The target is the addiction module toxin RelE from Bacteroidota, or possibly one domain of it: MSYKIVSTHTFDRELKRLAKKHRSIKADLYELGEQLEENPTMGDEVIDHCYKIRMAISSKNKGKSGGARIITYVYVAQETVFLLSIYDKGEQEDISNHELKKLIESLDLDQ

The starting binder is a nanobody: EVQLVESGGGLVQPGRSLTLSCAASGFTFSDYSMTWYRQAPGKQRELVAFINDVRSKYADSVKGRFTISRDNAKNSIYLQMNSLRPEDTALYYCAASLVVFPYSAGAKYYWGQGTQVTVSS

Computed backbone of the complex, before any changes:
């Protein structure tokens, strides 16, 4: 089963900021994206159909605790994984359920 | 002003090759992902090939036949189209966006006017 990966405006903006700080993050994310196409439910489910994935940032220090977190939404009907948000764990606490629901609402899935 | 200008389209016989070019201006070219799209009459526009600073991606229908490349010094991308088939007939568009992945649900795209490719006997 192969899912399509679709980024969102919020994800793209956050990634652009992180890429200026972490030279490897785009390459790391592409490797994760290939895994996600074949295993769309990777990570820990945080609310229905939303997953939090932990990703090492290869240009950072050893240890994965300070890596990136990627928030996804899995839309089974269209075989699509939306990339909702990406953040550096060292810079940001977890994302709230309220924020997750707002990101999902912005997807306009009935189009 | 952002400009994307496609060239290199034409009429060719099946099995032949074409190279499309897209020259870009008005933005920092190396910051953008670049995409070739195509649209045949009566069909929806479809992604053909995508390139950013990490990798290239292709539609399944063109894998092994088409190759996208970019030259940041010339602010240009290219599409080498080999083993052309009648179903490759379409208006081919160059597009630019700040996205990292080929598909985005809200990105702003800049578009060229397109160059026609017609594959027929």
């Amino acid at each position: 089963m192969s899912y399509k990966i679709v980024s969102t405006h919020t994800f793209d903006r956050e990634l652009k900021r992180l890429a200026k700080k972490h030279r490897s993050i785009k390459a790391d994310l592409y490797e994760l994206g290939e895994q996600l196409e074949e295993n769309p439910t990777m990570g820990d489910e945080v609310i229905d159909h939303c997953y939090k994935i932990r990703m090492a940032i290869s240009s950072k220090n050893k240890g994965k605790s300070g890596g990136a977190r990627i928030i996804t939404y899995v839309y089974v009907a269209q075989e699509t994984v939306f990339l909702l948000s990406i953040y550096d764990k060292g810079e940001q606490e977890d994302i709230s359920n309220h924020e997750l629901k707002k990101l999902i609402e912005s997807l306009d899935l009935d189009q | 002003e952002v400009q994307l200008v496609e060239s290199g389209g034409g009429l060719v016989q099946p099995g032949r090759s074409l190279t499309l070019s897209c020259a870009a201006s008005g933005f920092t070219f190396s910051d953008y992902s670049m995409t070739w799209y195509r649209q045949a009459p009566g069909k929806q526009r479809e992604l053909v090939a995508f390139i950013n600073d990490v990798r290239s991606k292709y539609a399944d229908s063109v894998k092994g036949r088409f190759t996208i490349s970019r030259d940041n010094a010339k602010n240009s991308i290219y599409l080498q189209m080999n083993s052309l088939r009648p179903e490759d007939t379409a208006l081919y568009y160059c597009a630019a966006s700040l996205v990292v992945f080929p598909y985005s649900a809200g990105a702003k795209y800049y578009w060229g006017q397109g160059t026609q490719v017609t594959v027929s006997s």

The site spans helices and strands of the target. The binder's CDR2 loop meets target Lys26, Ala27, Tyr30, Glu34 and Glu37, while CDR3 covers a hydrophobic patch around target Leu29 and pairs its backbone with that of target Ser7. Residues are numbered sequentially along each chain, not by an antibody scheme. All structures and binding effects here are computed, not measured. Each variant is built on the best design so far, the parent.

With tyrosine in place of Lys57, the target is predicted to find the binder a tighter partner. The lysine forms a salt bridge with target Glu37, whereas the tyrosine makes no lasting contact, so the contacts do not explain the gain. This variant becomes the parent.

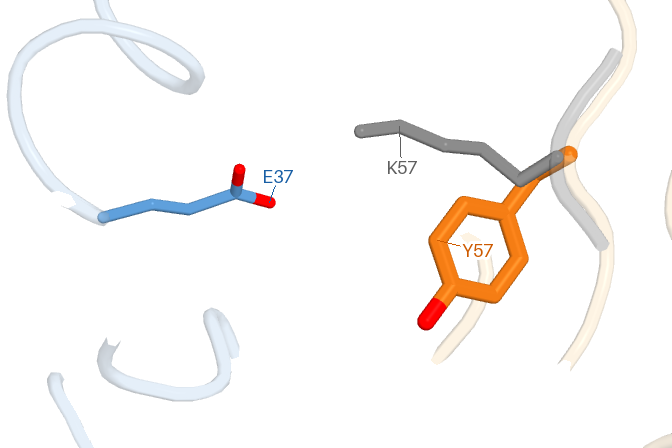
Tyrosine in place of Lys57 near target Glu37, with the old side chain gray, the new one orange and the target's residues blue. Throughout, dashed lines are the polar contacts of just the one model drawn; the text goes by what most predictions agree on, which may be fewer bonds.

Leucine in place of Ala105 leaves predicted binding about the same. The backbone hydrogen bond to target Ser7 stays, and the longer side chain reaches target Val6 and Phe82 without a clear benefit. The parent keeps alanine.

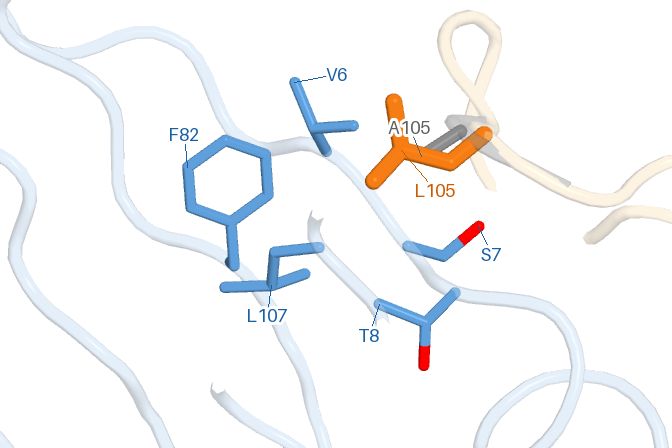
Leucine in place of Ala105, with target Val6, Ser7 and Phe82.

Given serine in place of Gly106, the model expects diminished binding. Glycine only grazes target His9, while serine rests against it and hydrogen-bonds to its backbone. The loop may need glycine's flexibility more than the added bond.

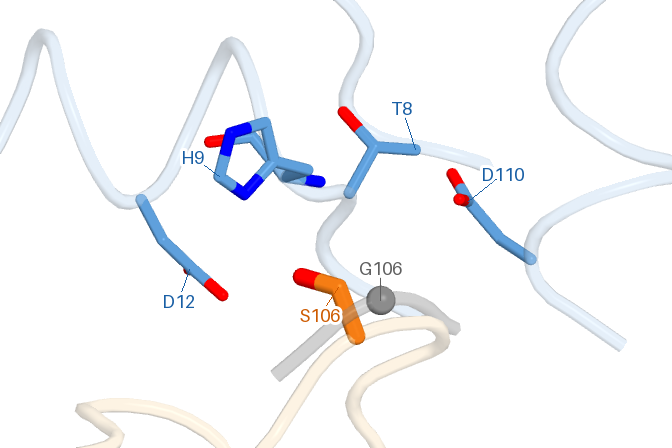
Serine in place of Gly106, with target Thr8, His9 and Asp12.

With histidine in place of Ser104, the binder is expected to be a far looser partner. Serine hydrogen-bonds to target Ser7 and Asp12; histidine lies against Ser7 and makes neither bond. A small hydroxyl seems to fit this polar spot in a way the ring cannot.

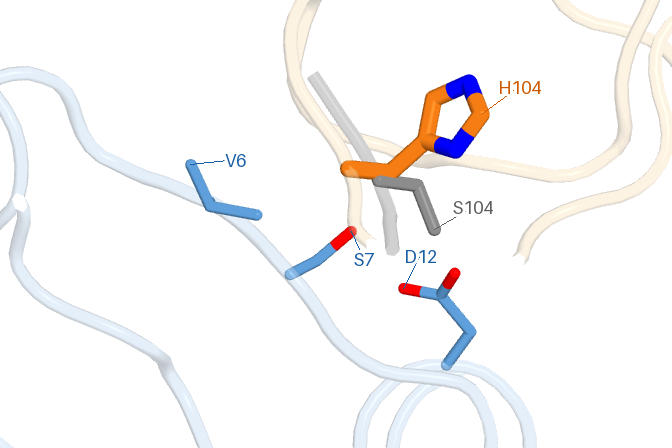
Histidine in place of Ser104, with target Val6, Ser7 and Asp12.

Tryptophan in place of Asp53, tyrosine in place of Arg55 and leucines in place of Ser104 and Ala105 render the binder far less potent in predicted binding. No reliable bound structure emerges. The swaps remove side chains that form salt bridges with target Lys26 and Glu34 and hydrogen bonds with Ser7 and Asp12, but no single swap can be blamed.

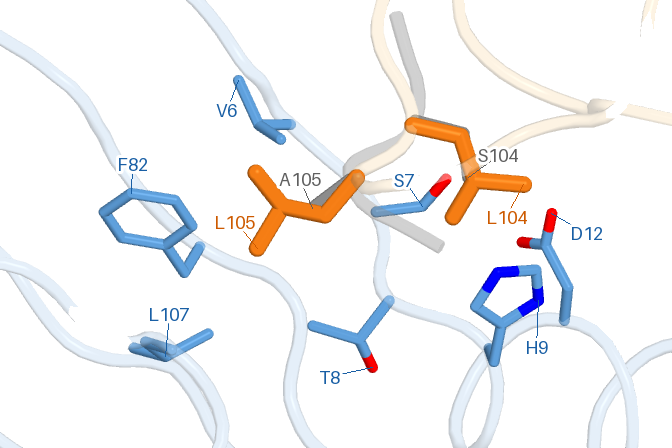
Leucines in place of Ser104 and Ala105, with target Ser7, Asp12 and Phe82.

Given leucine in place of Asn52, aspartate in place of Val54, isoleucine in place of Val100 and leucine in place of Phe101, predicted binding is diminished. Binder positions 52 and 54 let go of the target, Leu101 misses target Ile5 and Leu83, and the salt bridges to target Lys26 and Glu34 disappear. The cost could come from either loop.

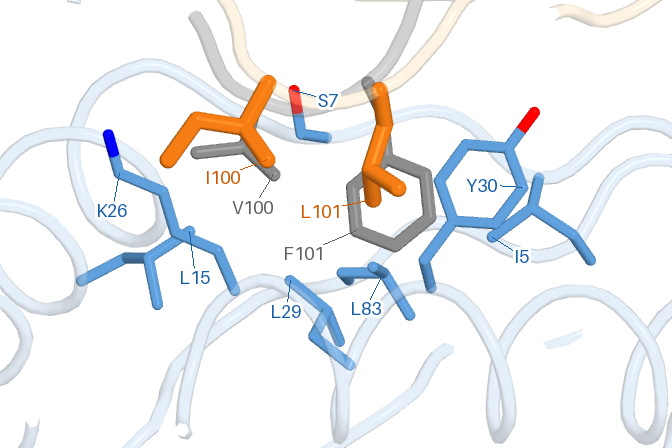
Leucine in place of Phe101 and isoleucine in place of Val100, with target Leu15, Leu29 and Tyr30.

Put tryptophan in place of Tyr103, and the prediction is a far looser partner. Tyrosine lies on target Lys4 and Val6 while its backbone pairs with Ser7. The bulkier ring may disrupt that pairing, though the variant's placement is too uncertain to tell.

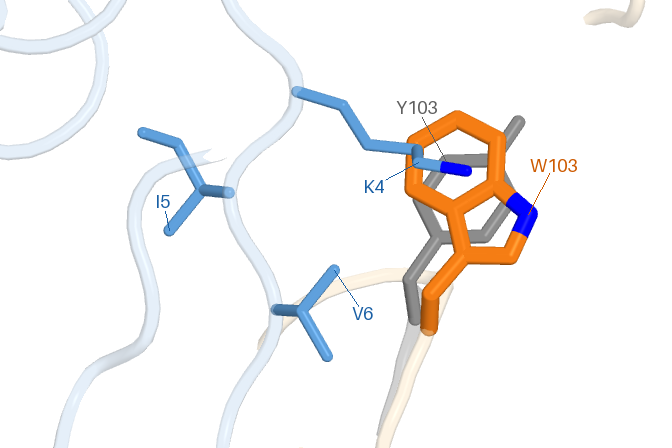
Tryptophan in place of Tyr103, with target Lys4, Ile5 and Val6.

Arginine in place of Val99 weakens computed binding. Despite its positive charge, it only brushes target Asp12 and Ser7, forming no salt bridge. Binder Ser104 loses its hydrogen bond to Asp12 while gaining one to the Ser7 backbone, and binder Tyr103 leaves target Val6, suggesting that arginine unsettles its neighbours.

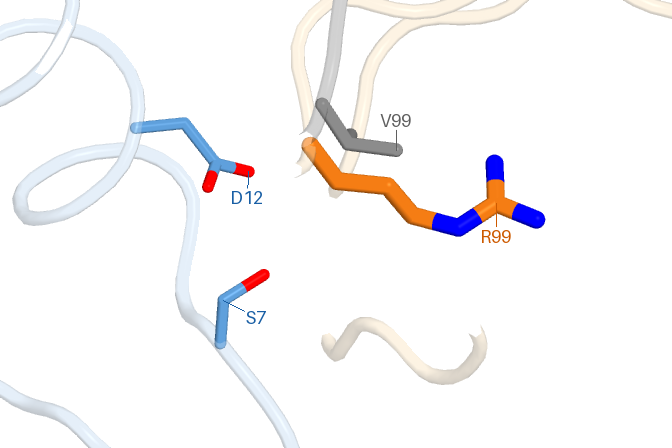
Arginine in place of Val99, with target Ser7 and Asp12.

Given lysine in place of Arg55, phenylalanine in place of Leu98, leucine in place of Ala105 and proline in place of Lys108, the model expects improved binding. Where Leu98 hardly reaches target Lys16, Phe98 lies against Lys16, Ala19 and Lys26; lysine's long carbon chain can make a good surface for a ring. Binder Leu105 covers target Val6, Thr8 and Phe82, while Lys55 lacks the old salt bridge to target Glu34 and Pro108 makes no lasting contact.

Elsewhere, the backbone of binder Asp31 gains a hydrogen bond to target Lys26, and binder Asn52 loses one to target Tyr30. Broader hydrophobic contact plausibly helps, although Leu105 alone made little difference. All four swaps pass into the new parent.

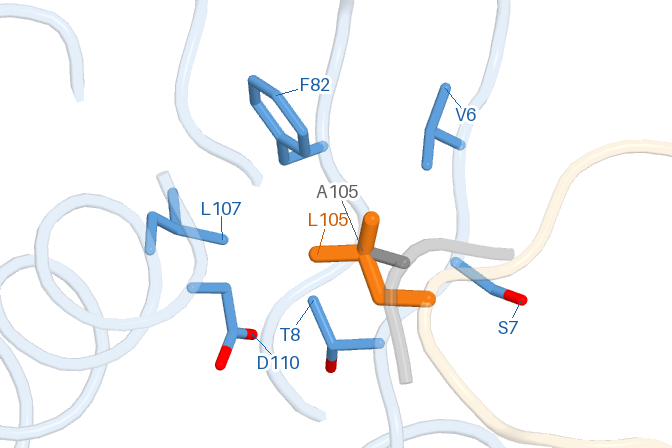
Leucine in place of Ala105, with target Val6, Thr8 and Phe82.

With isoleucine in place of Val100, the modelled binder is a looser partner. It keeps valine's contacts with target Lys26, Leu29 and Tyr30 and adds Leu15. The contacts do not account for the loss, though the extra carbon may crowd the site.

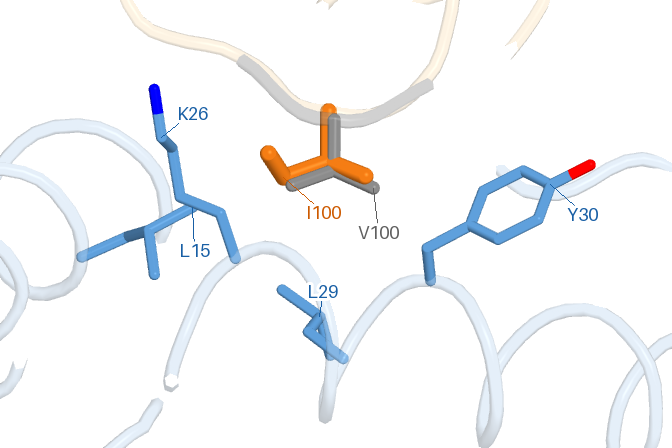
Isoleucine in place of Val100, with target Leu15, Lys26, Leu29 and Tyr30.

Lysine in place of Phe98 makes predicted binding weaker. The ring's contacts with target Lys16, Ala19 and Lys26 give way to a positive charge close to Lys16, and binder Asp31 loses its hydrogen bond. Lost packing and repulsion probably both contribute.

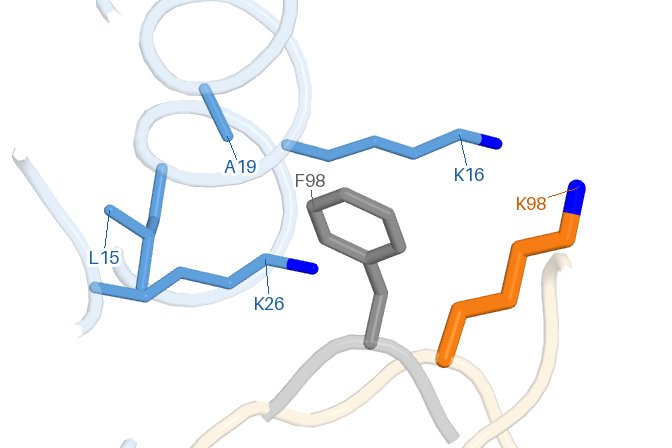
Lysine in place of Phe98, with target Lys16, Ala19 and Lys26.

Given tyrosine in place of Val100, binding is expected to decline. Tyrosine trades target Tyr30 for Leu15 and hydrogen-bonds to the Lys26 backbone. Meanwhile binder Phe98 comes off target Ala19 and Lys26, and binder Asp31 loses its bond. As with isoleucine, extra bulk seems unwelcome.

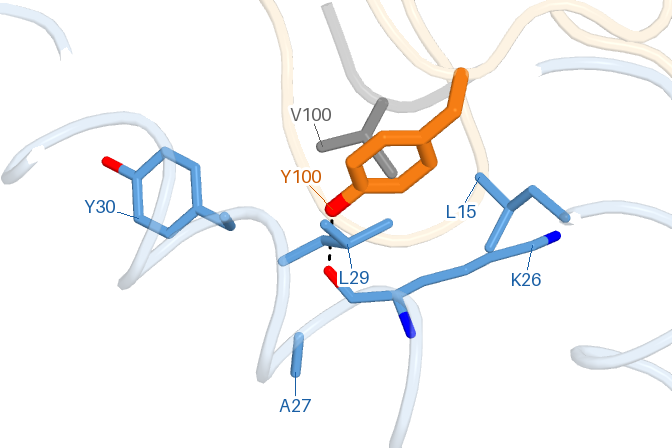
Tyrosine in place of Val100, with target Leu15, Lys26 and Leu29.

With tyrosine in place of Phe101, the target is predicted to find the binder a looser partner. The added hydroxyl hydrogen-bonds to the backbone of target Leu29, Tyr30 and Gly33, but the ring no longer nestles against Leu29, Tyr30 or Leu83. Polar bonds appear to be a poor substitute in this hydrophobic patch.

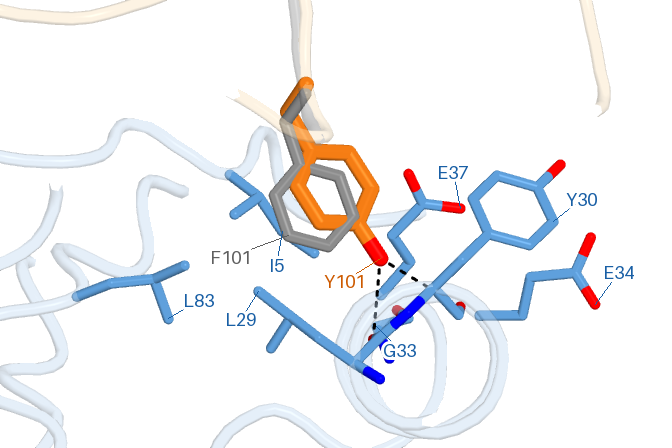
Tyrosine in place of Phe101, with target Leu29, Tyr30, Gly33 and Leu83.

Serine in place of Asn52, methionine in place of Phe98, tyrosine in place of Leu105 and alanine in place of Tyr109 lower the computed binding strength. Tyr105 adds contacts with target His9, Leu107 and Asp108. However, Met98 keeps only target Lys16, Ala109 no longer reaches that residue, and Ser52 stays disengaged. The losses may outweigh the gains, but the swaps cannot be judged separately.

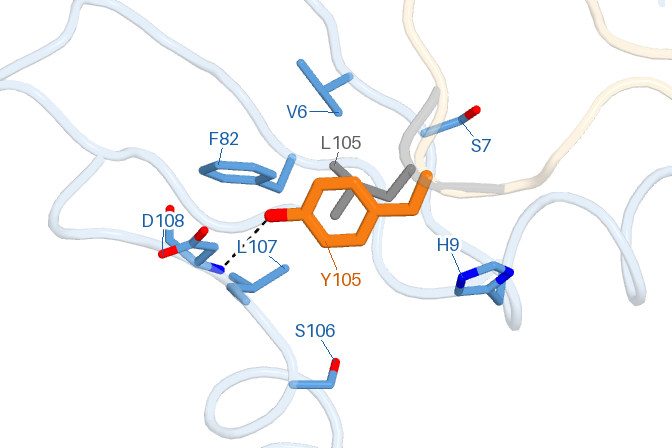
Tyrosine in place of Leu105, with target His9, Phe82, Leu107 and Asp108.

Given aspartate in place of Tyr109, the model expects improved binding. Tyrosine leans on target Lys16, while aspartate only skims it. A negative charge near this lysine may provide attraction, although no salt bridge appears. This variant becomes the parent.

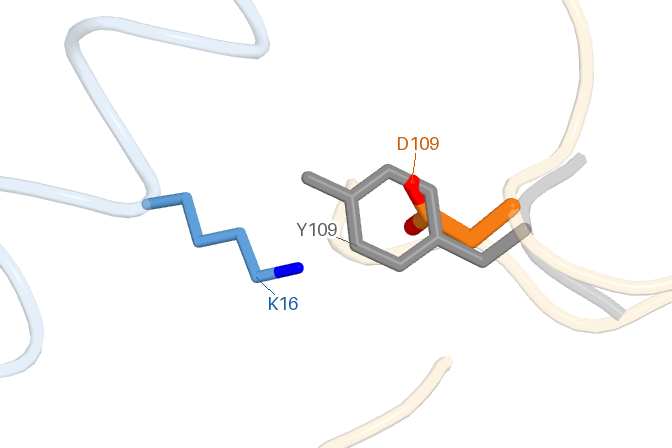
Aspartate in place of Tyr109, with target Lys16.

If lysine goes in place of Phe98 in this new parent, the prediction is again a looser partner. This time the lysine lies against target Lys16, but it still misses Ala19 and Lys26, and binder Val99 loses touch with target Asp12. The missing ring is a likely cause in both parents.

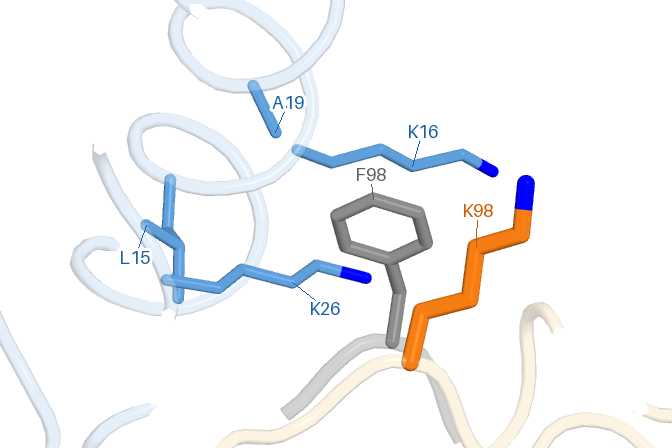
Lysine in place of Phe98, with target Leu15, Lys16, Ala19 and Lys26.

Tyrosine in place of Val100, methionine in place of Phe101, glutamate in place of Ser104 and glutamine in place of Leu105 make predicted binding far weaker. Glu104 gives up serine's hydrogen bonds and brings a negative charge close to target Asp12. The other swaps shed contacts with target Val6, Tyr30, Phe82 and Leu83, among others. Repulsion and thinner packing probably act together.

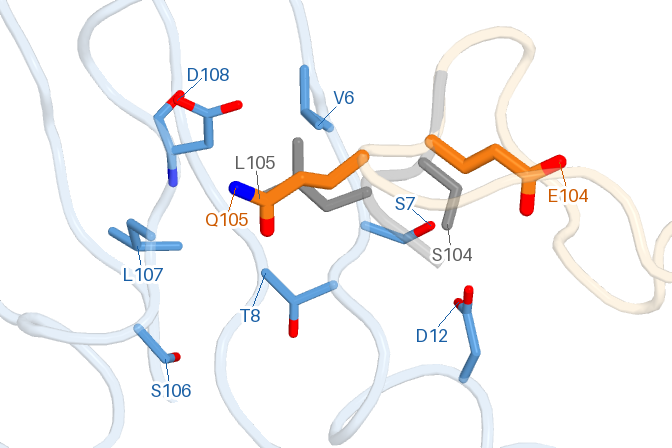
Glutamine in place of Leu105 and glutamate in place of Ser104, with target Ser7, Asp12 and Leu107.

Given isoleucine in place of Phe101, the model expects greatly diminished binding. Isoleucine touches target Ile5, Val6 and Ser7 along the strand but leaves Leu29, Gly33 and Leu83. Being hydrophobic is apparently not enough without the ring's reach from strand to helix.

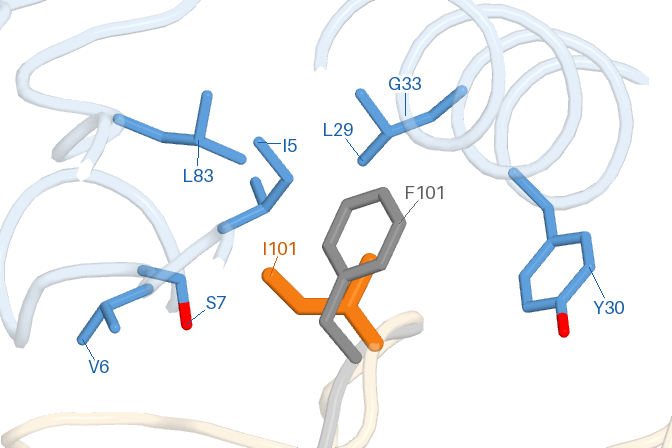
Isoleucine in place of Phe101, with target Ile5, Val6, Ser7 and Leu29.

With serine in place of Phe101, the binder is predicted to be a far looser partner. A hydrogen bond to the backbone of target Ile5 replaces all of the ring's packing, and binder Ser104 loses its bond to target Ser7. Serine is probably too small and polar to fill the space.

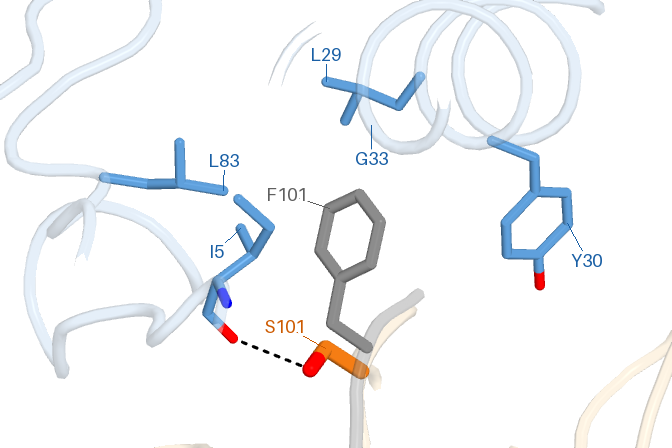
Serine in place of Phe101, with target Ile5, Leu29 and Leu83.

The best design overall carries Lys55, Tyr57, Phe98, Leu105, Pro108 and Asp109. Its interface is modelled with confidence, and it is predicted to bind far better than the starting nanobody.

Its sequence is: EVQLVESGGGLVQPGRSLTLSCAASGFTFSDYSMTWYRQAPGKQRELVAFINDVKSYYADSVKGRFTISRDNAKNSIYLQMNSLRPEDTALYYCAASFVVFPYSLGAPDYWGQGTQVTVSS

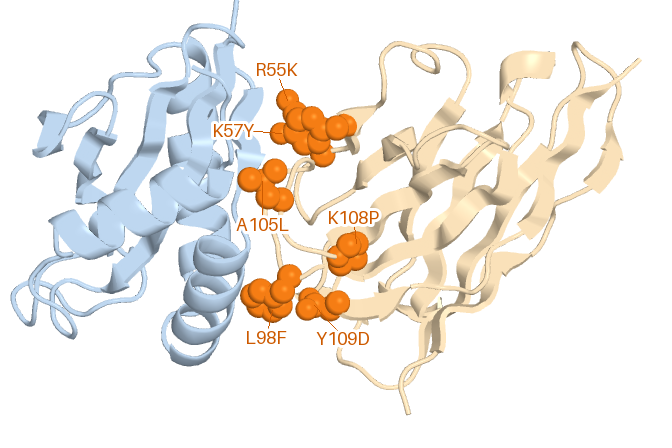
The final complex, with the target pale blue, the binder pale orange and side chains that differ from the start as orange spheres.

Against this target, the predictions favor an interface carried mostly by CDR3. They prefer phenylalanine at binder position 101, spanning target Ile5, Leu29, Gly33 and Leu83, and a compact valine at 100 against the helix. At 98 they favor an aromatic ring across target Lys16, Ala19 and Lys26. Along the strand, binder Tyr103 and Leu105 pair their backbones with target Ser7, while the small hydroxyl of Ser104 links target Ser7 and Asp12. Alanine or leucine serves at 105, glycine is preferred at 106, and aspartate suits 109, near target Lys16. Tyrosine is favored at 57 for reasons the contacts leave open.

The predictions argue against positive charge at binder positions 98 and 99, larger side chains at 100, 103 and 104, and smaller or more polar ones at 101. They also give little reward to a new hydrogen bond that comes at the expense of well-fitted hydrophobic packing.